The surface this binder covered in the models was a patch of helices, short strands and loops on an HTH arsR-type domain-containing protein. It was a largely polar patch, with many acidic side chains, several arginines and a few hydrophobic residues among them.

Target sequence: MTMPSTPMALAASAHKASRLLKLMASEQRLMILCKLSEAEQSAGELTELVGLSQGAASQHLQKMRSEGLVDTRRDAQTIYYRLADDAARQVIDLLCNIYGKGD

The binder was a nanobody, numbered here sequentially along its chain rather than by an antibody scheme.

Starting sequence: EVQLLESGGGLVQPGGSLRLSCAASGFDFSRWAMSWVRQAPGKGPEWVSGISSYGDFIAYADSVKGRFTISRDNSKNTLYLQMNSLRAEDTAVYYCARSLGLRYPRGIAYRGQGTLVTVSS

Predicted complex (target, then binder):
Amino acid sequence: MTMPSTPMALAASAHKASRLLKLMASEQRLMILCKLSEAEQSAGELTELVGLSQGAASQHLQKMRSEGLVDTRRDAQTIYYRLADDAARQVIDLLCNIYGKGD
Amino acid sequence: EVQLLESGGGLVQPGGSLRLSCAASGFDFSRWAMSWVRQAPGKGPEWVSGISSYGDFIAYADSVKGRFTISRDNSKNTLYLQMNSLRAEDTAVYYCARSLGLRYPRGIAYRGQGTLVTVSS
């Protein structure tokens, strides 16, 4: 990571990083993002993963999508989620490496 | 059953190039991040490169950056590794694998039998 050259540029970079970390700071969102780092998952698969109601899981997915962390594609009647943000991918890969053992 | 079949290895002089292929079957290839891992004689496995399900995120080990290029063709269920400017230390059996993480893989769920690359002057 290249250090910004001005105080204004450093503050802008810190703001972006802080927003990303705040957005990811949820056990359920971290579980979702870690699984998505491996493979695309349907909404149903992700709901089952986090053990929430479908509505509660949808709220997490909608928020992450609106903020650009995840994206979707449609395959027939199934909607699949995928990671869409490179910074988020790098952070989640690191965290899953630090705390994940086996699969 | 998950199957991964590597090919394209061989003997090459330093500075030369090889292109590895990996044919995937038995799972939905387009949904999975994939990686190349290599194992030199007498050494443990070393992660080389990873690629996301649609190829929009790619990572390389520092030792191969600028020389190797990972790619995939989801319509053919095939993963590739273009290796340029090969060095003796690239000599290894190369495996393709479904990865658990792109930049910091925690492990290998499944891998093929491997393809041998020998770089020798």

Structures and binding effects alike were computed, not measured. Each candidate made one substitution in the current lead, beginning with the starting design, which could not be placed reliably on the target.

## Candidate 1: p.Leu100Arg

Arginine replaced Leu100 in the binder's CDR3, whose starting contacts were unknown. For p.Leu100Arg, predicted binding to the target was higher, and it became the current lead. Arg100 formed a salt bridge with target Glu38, packed against Cys34, Glu38 and Cys96, and hydrogen-bonded to the backbone of target Gly100. The charge pairing probably helped anchor the loop, despite the target's Lys35 nearby.

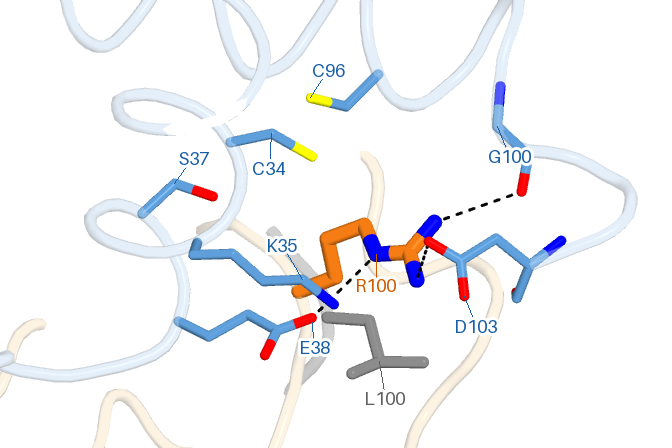
The p.Leu100Arg site, with the old side chain gray, the new one orange, and target residues including Cys34, Glu38 and Cys96 blue. Each close-up shows one of several predicted models, with close polar atoms joined by dashes; the discussion ignores those that don't recur across predictions.

## Candidate 2: p.Phe57Asn

Phe57 in CDR2, which rested against target Asp86 and Arg89, became asparagine. The modelled interface was far worse than that of the current lead. No dependable pose emerged, suggesting that a small amide could not replace the ring's broad packing surface.

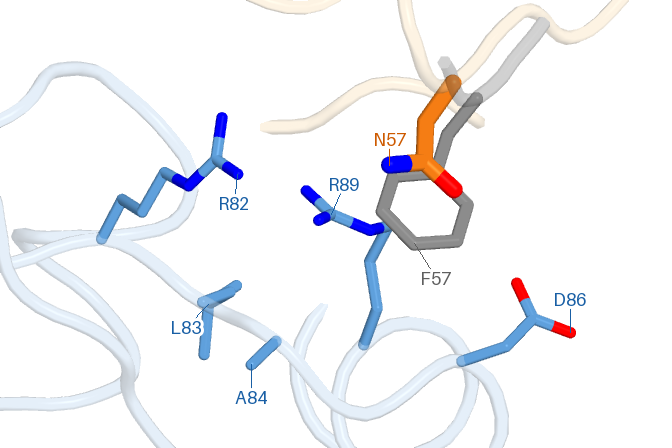
The p.Phe57Asn substitution beside target Asp86 and Arg89.

## Candidate 3: p.Arg106Glu

This substitution reversed the charge of CDR3's Arg106, which only grazed target Lys101. What it produced was much weaker predicted binding. The nanobody no longer had a clear placement. That faint contact did not explain so large a loss, though an added negative charge may have suited this acidic surface poorly.

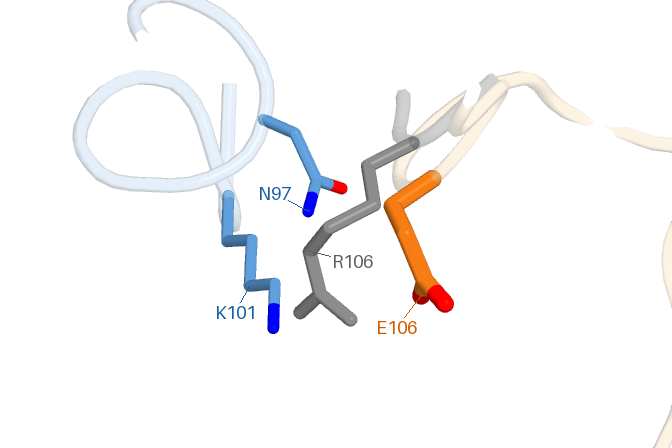
The p.Arg106Glu substitution with target Asn97 and Lys101.

## Candidate 4: p.Leu102Tyr

Leu102 in CDR3 lay against target Arg89, and its backbone hydrogen-bonded to Asp93. With tyrosine there, expected affinity was severely compromised. The complex could not be modelled with confidence, perhaps because the larger, stiffer side chain fitted badly.

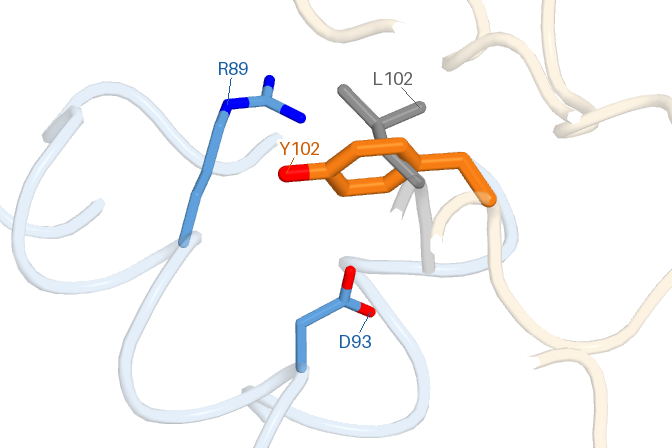
The p.Leu102Tyr substitution near target Arg89 and Asp93.

## Candidate 5: p.Arg31Lys

Arg31 in CDR1 made a salt bridge with target Glu45, leaned on Tyr80, and hydrogen-bonded to the Glu40 backbone through both its side chain and its backbone. For p.Arg31Lys, computed binding was far lower, with no reliable pose. Lysine kept the charge, so arginine's flat guanidinium group and its several hydrogen-bond donors probably mattered too.

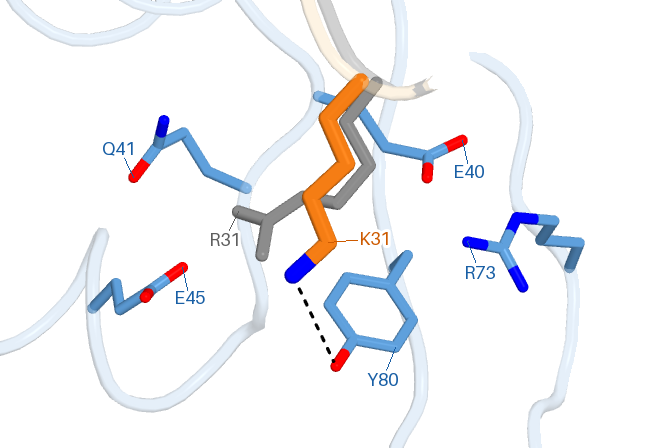
The p.Arg31Lys substitution among target Glu40, Glu45 and Tyr80.

## Candidate 6: p.Phe57Gln

Glutamine took the place of binder Phe57, the ring lying on target Asp86 and Arg89. The predicted interface was worse than the current lead's, and the pose was uncertain. The penalty was smaller than with asparagine, but neither amide seemed able to stand in for the ring.

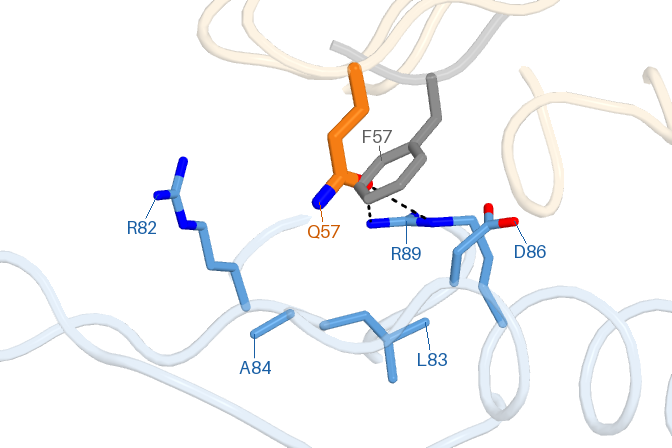
The p.Phe57Gln substitution beside target Asp86 and Arg89.

## Candidate 7: p.Ala59Tyr

Ala59 in CDR2 had no consistent contact with the target. Changing it to tyrosine produced tighter predicted binding, and this candidate became the current lead. Tyr59 hydrogen-bonded to target Asp86 and packed against Arg89 and Gln90, apparently spanning a gap that alanine could not. Binder residues 103 to 105 also gained backbone hydrogen bonds to target Asp93 or Asn97, while contacts elsewhere with Ser37 and Glu40 were lost.

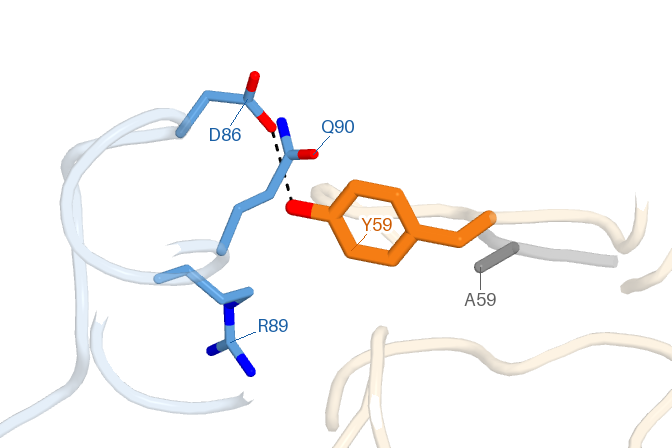
The p.Ala59Tyr substitution with target Asp86, Arg89 and Gln90.

## Candidate 8: p.Tyr104Asn

Tyr104 in CDR3 covered target Asp93, Leu94 and Asn97, with a backbone hydrogen bond to Asn97. Predicted affinity for p.Tyr104Asn was compromised. Asparagine kept only the packing against Asn97, and binder Arg106 lost a salt bridge to target Glu38. The ring probably both covered the helix and steadied its own loop.

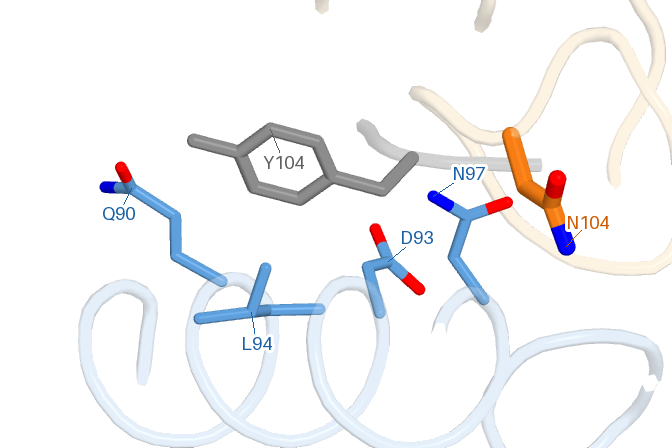
The p.Tyr104Asn substitution near target Asp93, Leu94 and Asn97.

## Candidate 9: p.Arg106Pro

In the current lead, binder Arg106 paired with target Glu38 and lay against Cys96, Asn97 and Gly100. For p.Arg106Pro, modelled binding was far lower. Proline made no lasting contact, and binder Arg100 lost its salt bridges to target Glu38 and Asp103. Removing a long, positive side chain likely hurt, and proline may also have distorted the loop.

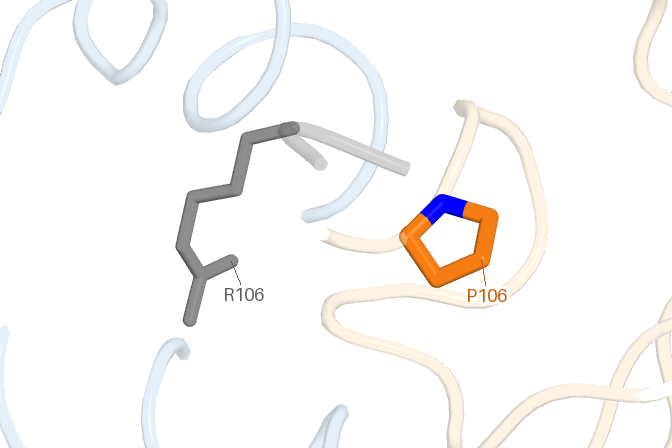
The p.Arg106Pro site, with the old binder laid onto the new pose and no target residue close enough to draw.

## Candidate 10: p.Arg106Phe

Phenylalanine was tried in place of the same arginine, the partner of target Glu38. The computed interface was far worse than that of the current lead, and no trustworthy pose remained. Alongside glutamate and proline, this suggested that the position needed a positive charge or flexible reach that bulk alone could not supply.

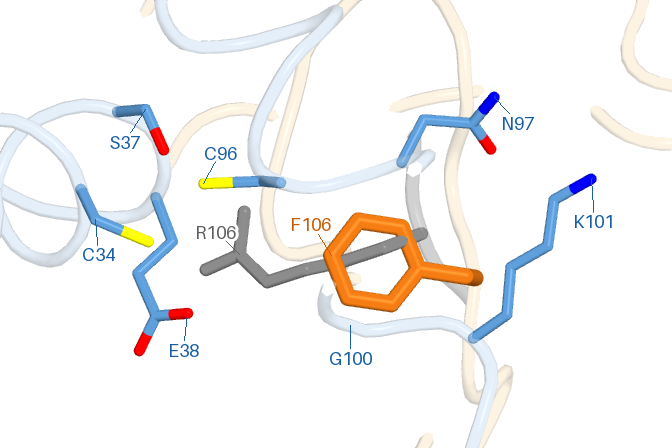
The p.Arg106Phe substitution with target Glu38, Cys96, Asn97 and Gly100.

## Candidate 11: p.Tyr59Asn

Binder Tyr59, hydrogen-bonded to target Asp86 and resting on Arg89 and Gln90, became asparagine. The result was much weaker predicted binding. Asn59 held no regular contact, and two CDR3 backbone hydrogen bonds to target Asn97 disappeared. Like alanine, asparagine was probably too short to reach the helix.

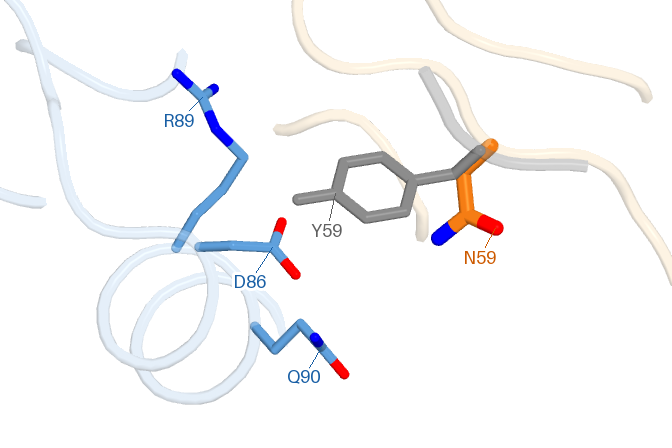
The p.Tyr59Asn substitution with target Asp86, Arg89 and Gln90.

## Candidate 12: p.Arg103Met

Arg103 in CDR3 packed against target Gln90 and Asp93, and its backbone hydrogen-bonded to Asp93. With methionine, expected affinity was reduced. The backbone bond and the Gln90 contact survived, but the packing on Asp93 went, as did two neighbouring hydrogen bonds to target Asn97. A neutral side chain may have been less suited to lying beside the aspartate.

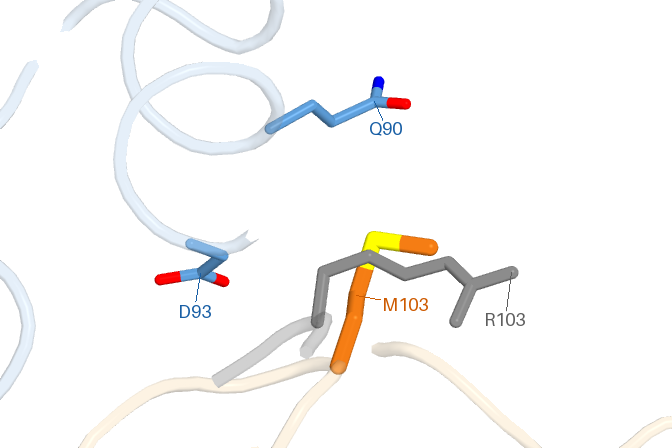
The p.Arg103Met substitution beside target Gln90 and Asp93.

## Candidate 13: p.Ser52Thr

Ser52 in CDR2 only brushed target Arg89. For p.Ser52Thr, predicted binding was lower. Threonine did pack against Arg89, but binder Phe57 lost contact with target Asp85. The extra methyl group may have nudged its neighbours, although the contacts gave no clear explanation.

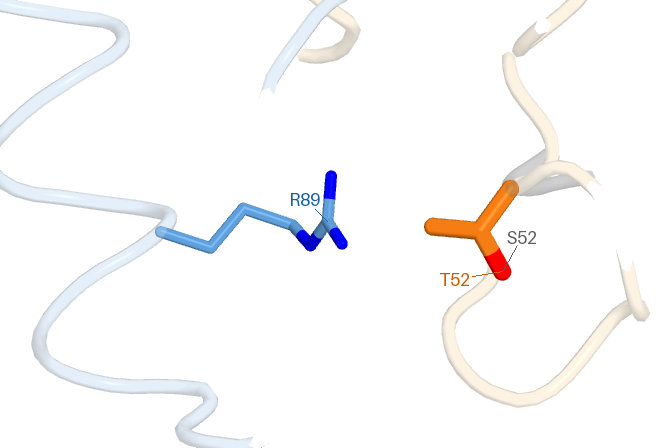
The p.Ser52Thr substitution next to target Arg89.

## Candidate 14: p.Leu102Phe

Phenylalanine replaced binder Leu102, which touched target Arg89 and bonded through its backbone to Asp93. The modelled interface was worse than the current lead's. Phe102 kept both contacts, but the next three binder residues lost interactions with target Gln90 or Asn97. As with tyrosine, an aromatic ring seemed to fit this loop less well than leucine.

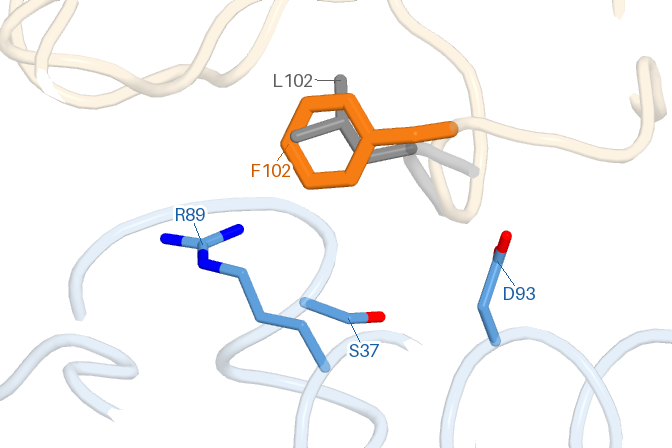
The p.Leu102Phe substitution among target Ser37, Arg89 and Asp93.

## Candidate 15: p.Ser52Tyr

Binder Ser52, with its glancing contact to target Arg89, was changed to tyrosine. What this produced was far tighter predicted binding, and the candidate became the current lead. Tyr52 hydrogen-bonded to the backbones of target Leu36 and Leu83 and packed against Arg82, Leu83 and Arg89. Binder Ser53 also gained contacts with target Glu40 and Arg82. The ring probably filled space that serine and threonine left open, placing its hydroxyl between two segments of the target.

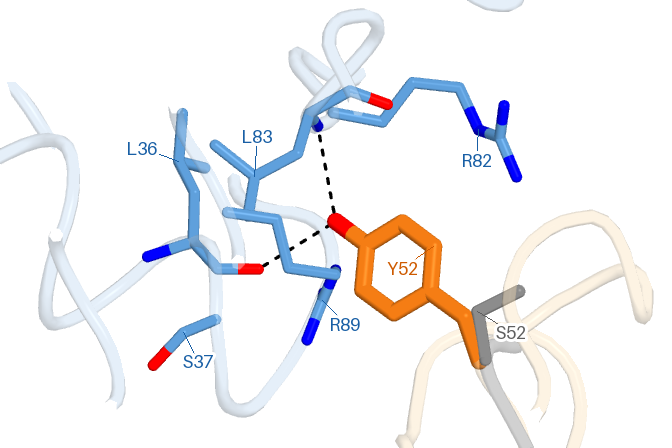
The p.Ser52Tyr substitution with target Leu36, Arg82, Leu83 and Arg89.

## Candidate 16: p.Arg31Glu

Glutamate replaced binder Arg31, which still engaged target Glu40, Glu45 and Tyr80. Predicted affinity was badly compromised, and the nanobody had no convincing placement. The reversal presumably traded a salt bridge for repulsion from the two target glutamates.

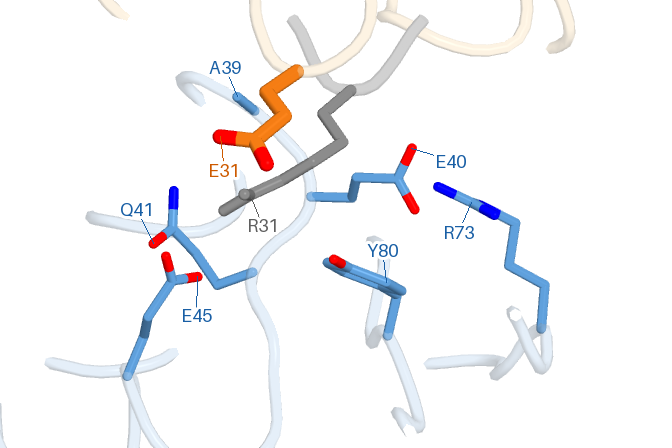
The p.Arg31Glu substitution among target Glu40, Glu45 and Tyr80.

## Candidate 17: p.Ser30Val

Ser30 in CDR1 scarcely reached target Arg73. For p.Ser30Val, computed binding was about steady, and the current lead was kept. Valine made the same marginal contact, suggesting that neither side chain contributed much at this edge of the interface.

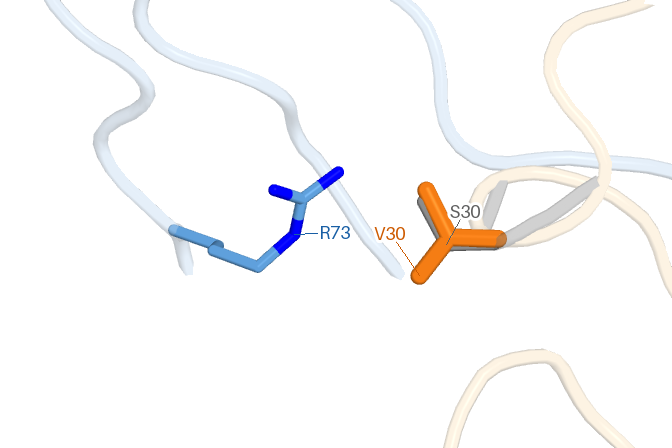
The p.Ser30Val substitution near target Arg73.

## What this target wants from a binder

The best design was candidate 15, carrying p.Leu100Arg, p.Ala59Tyr and p.Ser52Tyr. Its predicted binding was far better than that of the starting design, and its interface was modelled with confidence.

Final sequence: EVQLLESGGGLVQPGGSLRLSCAASGFDFSRWAMSWVRQAPGKGPEWVSGIYSYGDFIYYADSVKGRFTISRDNSKNTLYLQMNSLRAEDTAVYYCARSRGLRYPRGIAYRGQGTLVTVSS

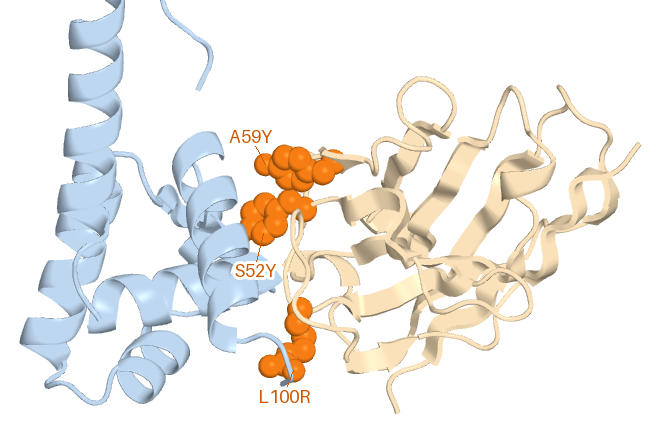
The final complex, with the target pale blue, the binder pale orange, and side chains that differ from the start as orange spheres.

The predictions favored arginines facing the target's acidic residues. In the final model, binder Arg31 held target Glu45 and the Glu40 backbone, a role lysine could not fill, while binder Arg100 lay against target Glu38 and paired with target Asp103. Arginine was also preferred at binder positions 103 and 106, and tyrosine at 104, although their contacts varied between models and few persisted in the final one.

In CDR2, the predictions favored aromatic rings around target Arg89. Binder Phe57 supplied broad packing, and Tyr52 and Tyr59 combined packing with hydrogen bonds, to the target backbone and Asp86 respectively. Binder position 102 met the same arginine from CDR3, but there leucine fared better than either ring tried.

The changes to avoid, by these predictions, were small or amide side chains in place of the interface aromatics, rings at binder position 102, and loss of the arginines, especially charge reversal at binder positions 31 and 106.